# Editing an antibody Fv against a bacterial HMA domain

The surface covered by this antibody Fv ran along one helix of a bacterial HMA domain-containing protein, through the acidic loop after it and onto a strand, with the end of a second helix at one edge. All structures and binding outcomes here were predicted by computer, not measured.

Target sequence: MNDTLKFKTNIKCSSCVAKVTPFLDAEEGIKQWQVDTTTADKILTVETNGMTESEIKEAVEKLGFKIESV

Starting Fv: VH: EVKLDETGGGLVQPGRPMKLSCVASGFDFDDYYFNWVRQSPEKGLEWVAQIDREIYNSETYYSDSVKGRFTISRDDSKSSVYLQMNNLRVEDMGIYYCTGPRMIDRYWGQGTSVTVSS VL: DVVMTQTPLSLPVSLGDQASISCRSSQSHDDELFPKLIRWYLQKPGQSPKVLIYKASKLASGVPDRFSGSGSGTDFTLKISRVEAEDLGVYFCSQTLGYSSTFGGGTKLEIK

Predicted starting complex, target first:
């Protein structure tokens, strides 16, 4: 199911976004993604194209960031 | 269809400036970061600079070889990326490519040639 | 800086031969993550580089299946099972960790 998923993260700055970008952009199961670094929750929004919530969380955790479902 | 079209290259004397432009089409320009990569016979392919999306303050990054001399910029209203090159050196000579939008479908323009010679 | 060392620099072949090109990185961060950053390009004379393989092993759209990529850790390989005339040119590997990319020095695939 193609859906929009939201996660609370600690991806707080431009350099943090730059670190995750090449990995998230490489995933065929992610249609589009964006981090809102302007709020306290640092919400990662993902338009999925086949990648599950748990797969997204695992990928972000492997990059050294905290993430939890919203 | 994704297109990247670099212009602005040519012959320049050492120490002089030059500005490159890259016009993009076929995708939503605002959603993507962009790079300049150059190619020379001596050094091969060499990453030069990156500019991120406006929502991340258009953050810029430079290779050590150009830091302080080159400035990358973007104008989202014109779907364009620029490279201002100041104090050009012979080692800056090469073909400059604009690249984007994503890792999977990384597109390169045709390149624009920069010759630095007395 | 991650240095990508590519061998051989020149690979003379006959059409129909198998070809193999090696790329070694000076460092790796993680065996699962680093291959995701690896791409292979082909540059034909007078053209810009074109992506052949991304994520170390995935064929880009329109690339024939005689091309394959593999590798882990710091060692990556591009193979062509049966070289055709359209495959001639210079091959580059690359990695993109964060915002910067580094490229191998290139391998010229040419007729012997």

Numbering is sequential along each chain. Binder residues carry VH or VL, and unprefixed residues belong to the target.

In the starting model, VH CDR-H1 and CDR-H2 covered S14, V17, T21 and the strand from W33 to V35, while CDR-H3 lay over P22, D25, A26 and the loop. VL CDR-L1 met P22, F23, K62 and L63, and VL lysines paired with E27 and E28. Each step edited the incumbent, the best design so far, and was compared with it.

## 1. VL L33F/Y54Q

With VL L33F/Y54Q, binding was likely to be poorer, and the edits were dropped. VL L33 in CDR-L1 had packed against F23, K62 and L63, while framework residue VL Y54 hydrogen-bonded to E28. The variant could not be placed reliably, so its contacts were unknown and neither edit could be singled out.

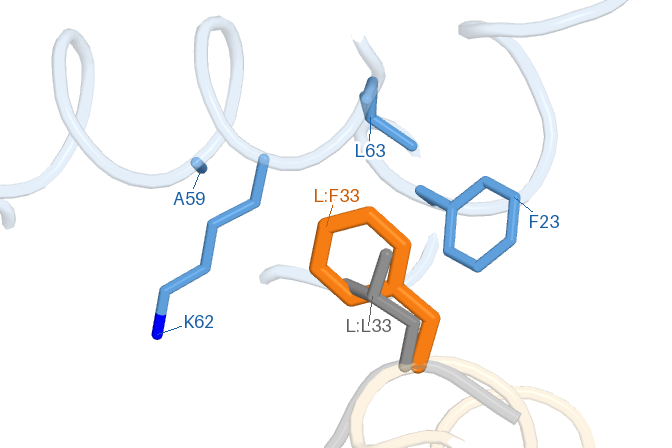
VL L33F near F23, A59, K62 and L63, with the old side chain gray, the new one orange and target residues blue. Dashes in these pictures mark polar contacts in a single prediction; the text goes by what most predictions agree on, which may be fewer bonds.

## 2. VH R102M

Modeling suggested that VH R102M loosened binding, so the incumbent stayed. This CDR-H3 arginine had hydrogen-bonded to the backbone of I30. Methionine keeps much of the length but has no side-chain donor, a plausible cause, although there was no dependable pose to check.

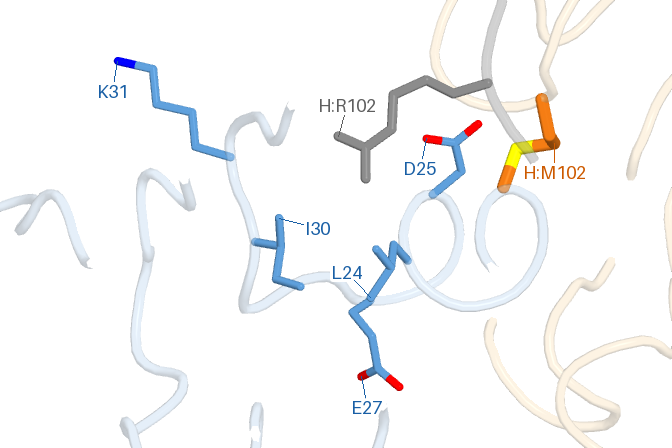
VH R102M near D25, E27, I30 and K31.

## 3. VH R53Y and VL L37F

The form with VH R53Y and VL L37F was predicted to perform far worse and was discarded. VH R53 in CDR-H2 had hydrogen-bonded to T21 and rested on W33, and VL L37 in CDR-L1 had packed against P22 and F23. Either rigid ring might have crowded the helix, but the pose was too uncertain to tell.

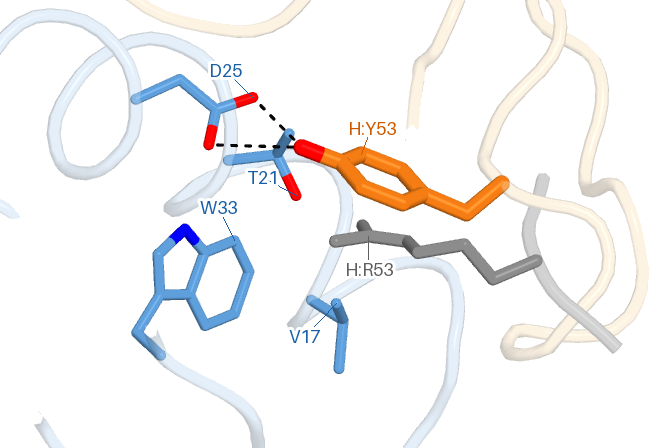
VH R53Y near V17, T21, D25 and W33.

## 4. VL L37I/G98E

In the presence of VL L37I/G98E, predicted binding appeared enhanced, and both edits were kept. The isoleucine covered P22 and F23 just as leucine had. In CDR-L3, VL G98 had only grazed A18 and P22, whereas glutamate reached out to lie against K19. An acid suits a lysine neighbor, though no salt bridge was seen, and this step alone could not divide the credit.

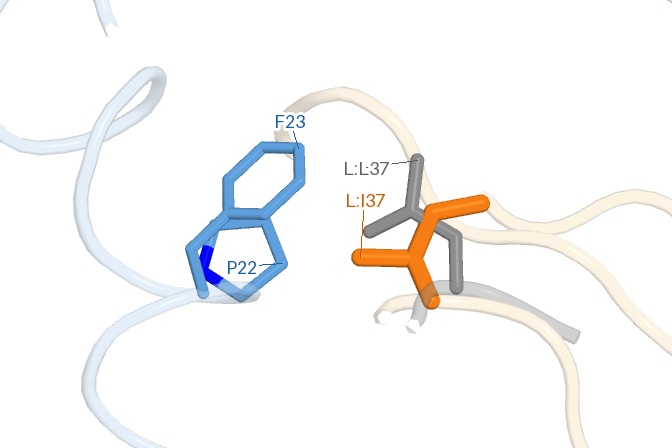
VL L37I beside P22 and F23.

## 5. VH P101I

The VH P101I variant probably bound far better, and it became the incumbent. The proline had no lasting target contact and isoleucine only brushed D25, but their CDR-H3 neighbors changed. VH M103 gained packing against I30 and W33, and VH R102 traded its hydrogen bond to the I30 backbone for one to Q32. Removing proline's backbone constraint may have let the loop settle onto this hydrophobic patch.

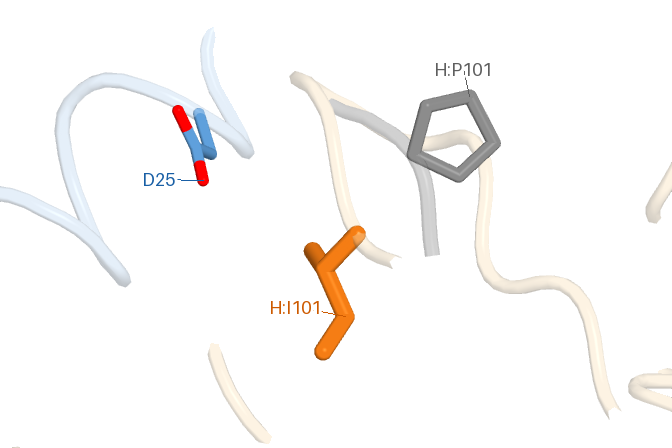
VH P101I beside D25.

## 6. VL L33Y

Incorporating VL L33Y was expected to reduce affinity, so leucine stayed. Tyrosine kept F23 and K62, packed against A59 and hydrogen-bonded to its backbone, but gave up L63. Nearby, VL L97 gained F23 while VL I37 lost P22. The extra hydrogen bond apparently did not repay the altered hydrophobic fit.

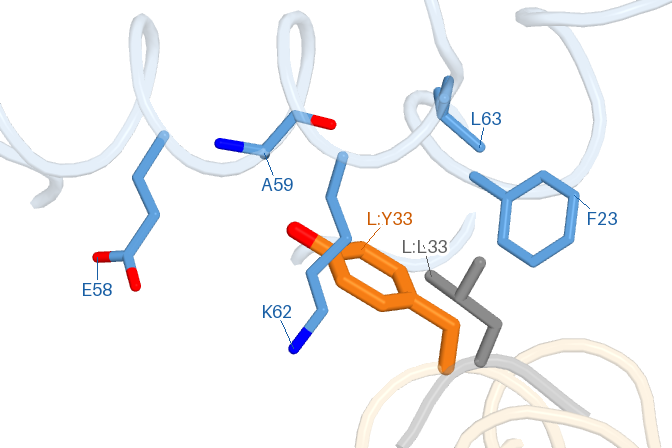
VL L33Y among F23, A59, K62 and L63.

## 7. VL L33I/K58E

With VL L33I/K58E, binding was likely to be poorer, and neither edit was kept. Isoleucine held F23 and K62 but, like tyrosine, missed L63. VL K58 in CDR-L2 had formed a salt bridge with E28, and glutamate put a like charge there instead. VL K55 gained a hydrogen bond to the A26 backbone, but VL K36 lost F23 and VL Y54 lost its bond to E28. Poorer packing and repulsion were both plausible causes.

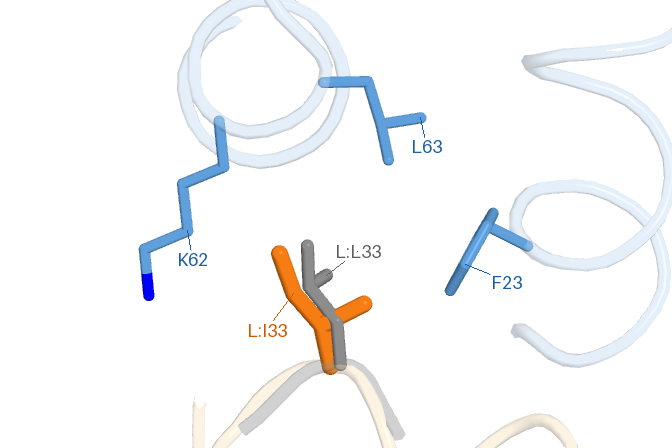
VL L33I beside F23, K62 and L63.

## 8. VH Y56W/I104S

The modeled complex suggested that VH Y56W/I104S loosened binding greatly, and the pair was dropped. VH Y56 had spanned helix and strand, packing on V17 and V35 and hydrogen-bonding to the V35 backbone and, through its own backbone, to S14. Tryptophan packed on V17 and W33 without those bonds, and VH R53 lost its bond to T21. Serine at VH 104 merely skimmed D25, as isoleucine had, so the tyrosine's loss was the likelier cause, though it was not isolated.

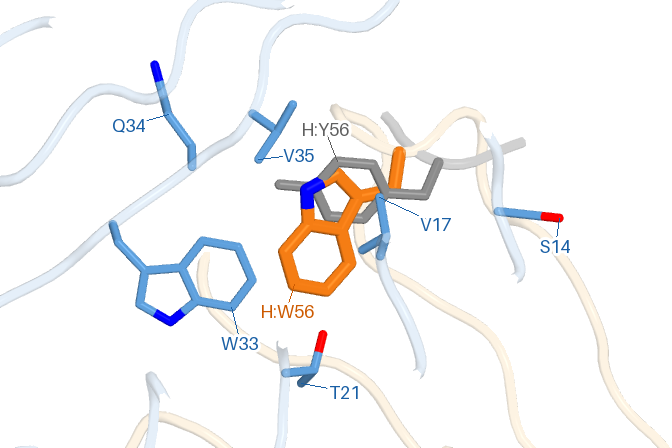
VH Y56W near S14, V17, W33 and V35.

## 9. VH I104R

The VH I104R form was predicted to outperform the incumbent and replaced it. Where isoleucine had hardly reached D25, arginine packed against A26 and E28 and hydrogen-bonded to the backbones of D25, E27 and I30. A long, positive donor is well suited to the exposed carbonyls where a helix ends in an acidic loop. That seemed to outweigh the loss of a hydrogen bond from VH Y33 to D25.

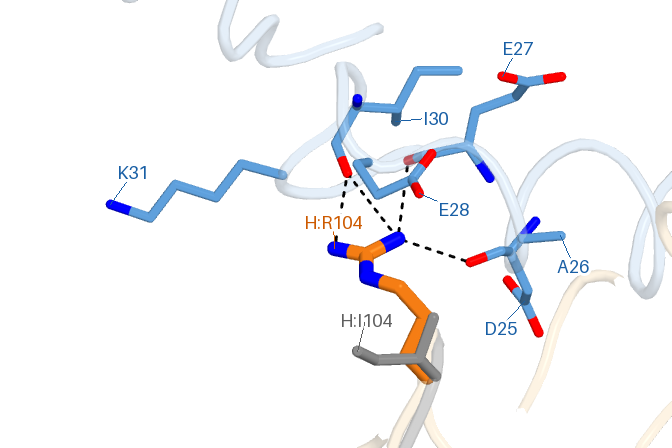
VH I104R near D25, A26, E27, E28 and I30.

## 10. VH E59Y

In the presence of VH E59Y, predicted binding appeared unaffected, and glutamate was retained. Both side chains rested against S14, suggesting that this CDR-H2 position had little need for a charge. The backbone hydrogen bond from VH Y56 to S14 disappeared at no evident cost.

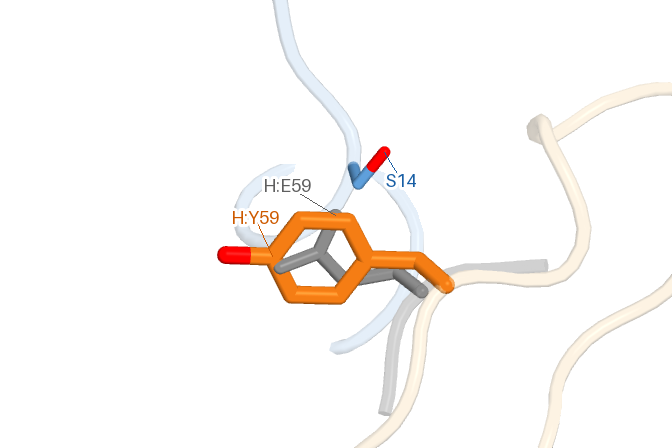
VH E59Y beside S14.

## 11. VH D28T

The VH D28T variant probably bound about equally well and was not adopted. Neither residue at this CDR-H1 position made a lasting contact with the target, which fit the neutral result. Elsewhere, VL Y54 stopped packing on E28.

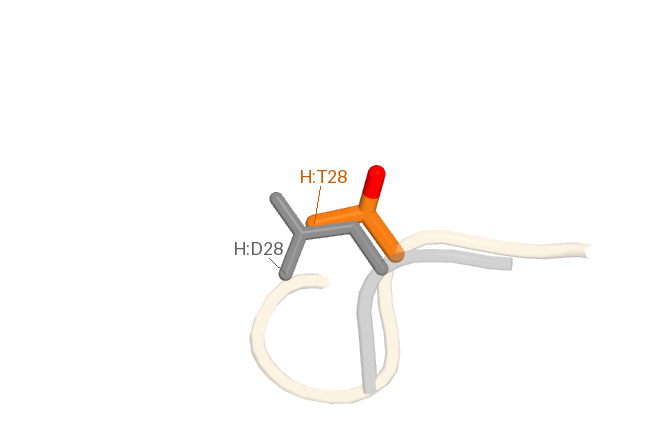
VH D28T, with no target residue close enough to be drawn.

## 12. VH R53L and VL K55F

Incorporating VH R53L and VL K55F was expected to reduce affinity sharply, so the incumbent stood. VH R53 had hydrogen-bonded to T21, and VL K55 in CDR-L2 had formed salt bridges with E27 and E28. Neither hydrophobic replacement could supply those interactions, but no trustworthy pose emerged. VH R53 had now been replaced in both this step and step 3 with large predicted losses, though never alone.

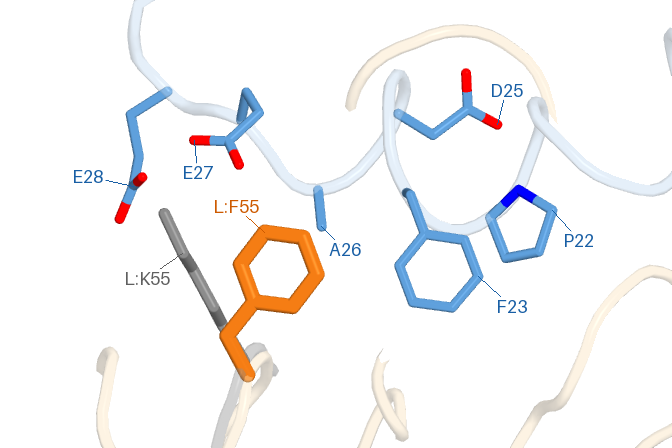
VL K55F near A26, E27 and E28, with the variant laid onto the earlier design's pose.

## 13. VL E32D

With VL E32D, binding was likely to be comparable, and the incumbent was unchanged. The shorter acid in CDR-L1 kept the salt bridge with K62 while giving up the packing against it. A flexible lysine can presumably meet a carboxylate at either length.

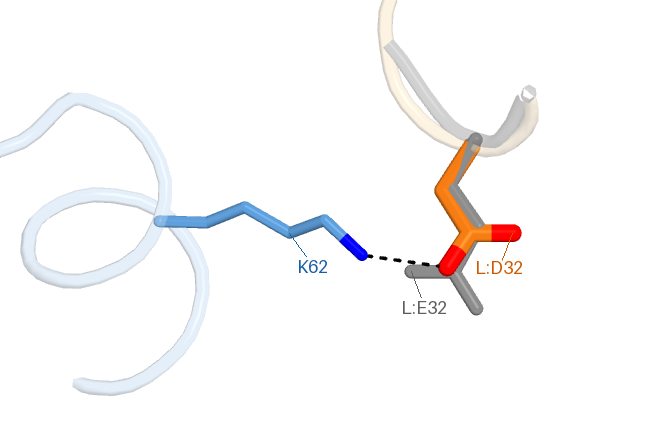
VL E32D beside K62.

## 14. VH R104T

The modeled complex suggested that VH R104T loosened binding, so arginine stayed. Threonine only grazed D25, forfeiting the backbone hydrogen bonds and the packing on A26 and E28. VH M103 also lost Q32, and CDR-L1 lost some packing on F23 and K62. Like isoleucine and serine, threonine seemed too short to reach into the loop.

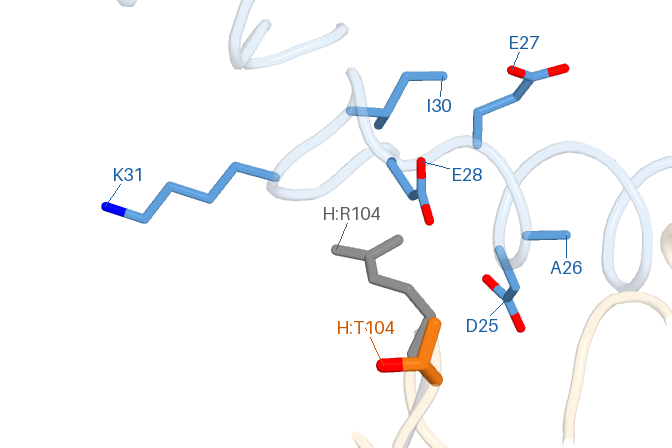
VH R104T near D25, E27, E28 and I30.

## 15. VH Y33W

The VH Y33W form was predicted to perform far worse and was discarded. Both rings packed on T21, so the local contacts did not explain the drop. Farther away, VH Y61 lost its hydrogen bond to the S14 backbone and VL D30 its salt bridge with K62. The larger ring may have shifted how the whole Fv sat.

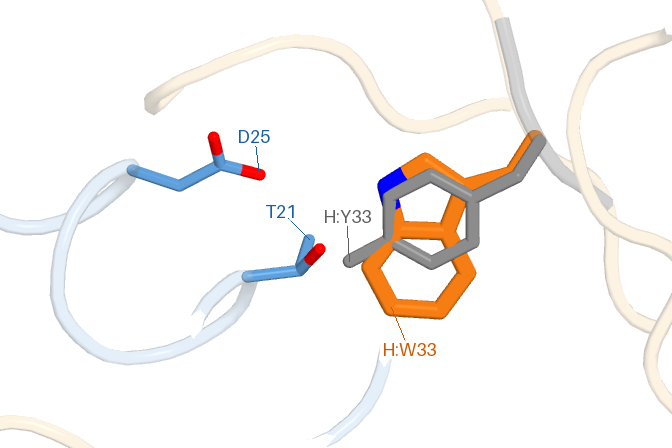
VH Y33W beside T21 and D25.

## 16. VH M103G

In the presence of VH M103G, predicted binding appeared greatly diminished, and methionine was kept. Its side chain had packed among D25, I30, Q32 and W33, while glycine offered only a backbone hydrogen bond to D25. VH Y33 and VH R104 formed new bonds to D25, but the VH R104 side chain lost its own, and VH R102 lost Q32. Polar contacts apparently could not replace the hydrophobic filling, and glycine may also have made the loop floppier.

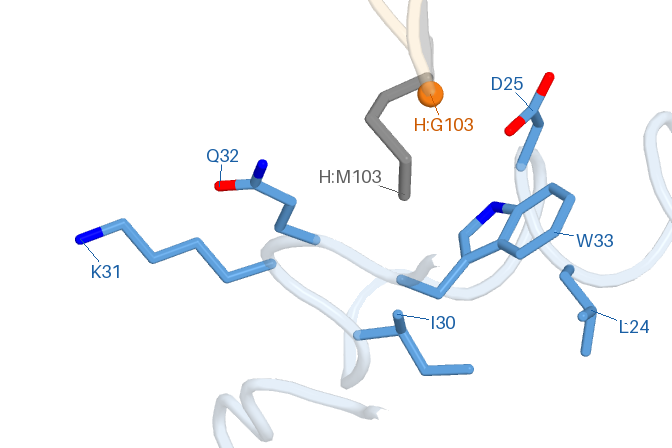
VH M103G near D25, I30, Q32 and W33.

## 17. VL I37L

The VL I37L variant probably bound about equally well, so isoleucine remained. Leucine packed on the same P22 and F23, although VL D30 lost its salt bridge with K62 and VL E32 its packing there. Since this reversed half of step 4, VL G98E was the likelier source of that gain, with the caveat that CDR-H3 had changed in between.

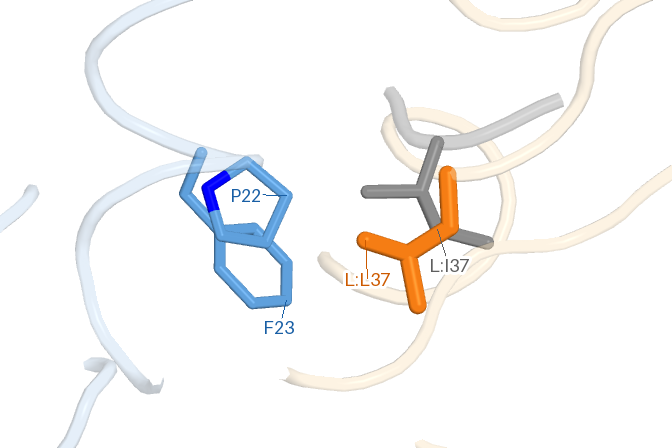
VL I37L beside P22 and F23.

## 18. VL D30E/K36N

Incorporating VL D30E/K36N was not expected to alter affinity, and the pair was left out. At VL 30, a salt bridge with K62 became simple packing. Asparagine at VL 36 replaced lysine's salt bridge to E27 with a hydrogen bond, kept F23, and added packing on A26 and a bond to the F23 backbone. VL L33, VL T96 and VL L97 gained packing, while VH R53 lost its bond to T21 and VL K55 its salt bridge with E28. Gains and losses seemed to balance.

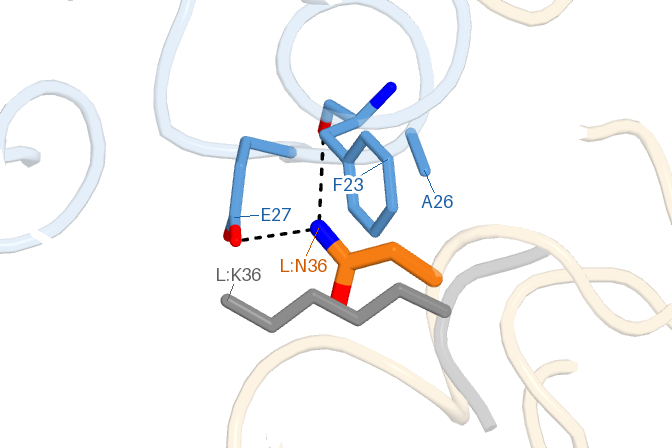
VL K36N beside F23, A26 and E27.

## The best design and what the target wants

The best design was the incumbent from step 9, carrying VH P101I/I104R and VL L37I/G98E. It was predicted to bind far better than the starting Fv, with a confidently modeled interface.

Final Fv: VH: EVKLDETGGGLVQPGRPMKLSCVASGFDFDDYYFNWVRQSPEKGLEWVAQIDREIYNSETYYSDSVKGRFTISRDDSKSSVYLQMNNLRVEDMGIYYCTGIRMRDRYWGQGTSVTVSS VL: DVVMTQTPLSLPVSLGDQASISCRSSQSHDDELFPKIIRWYLQKPGQSPKVLIYKASKLASGVPDRFSGSGSGTDFTLKISRVEAEDLGVYFCSQTLEYSSTFGGGTKLEIK

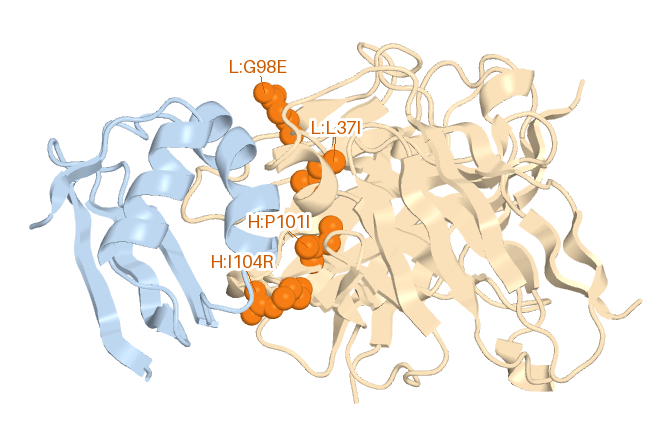
The whole final complex, with the target pale blue, the binder pale orange and side chains that differ from the start as orange spheres.

The clearest predicted preferences lay in CDR-H3: isoleucine over proline at VH 101, methionine against I30 and W33 at VH 103, and arginine reaching the loop backbone at VH 104. Arginine also beat methionine at VH 102.

Along the helix, the predictions favored moderately sized hydrophobes, with leucine at VL 33 reaching F23 and L63, and leucine or isoleucine at VL 37 on P22 and F23. Tyrosine was preferred at VH 33. Evidence from combined edits alone supported tyrosine at VH 56, arginine at VH 53, lysines at VL 55 and VL 58 facing the acidic loop, and glutamate at VL 98 beside K19. An acid of either length served at VL 32 against K62, while VH 28 and VH 59 tolerated the changes tried.

The predictions argued against bulkier rings at already packed positions, against shortening VH 103 or VH 104, and, less firmly, against placing an acid beside E28.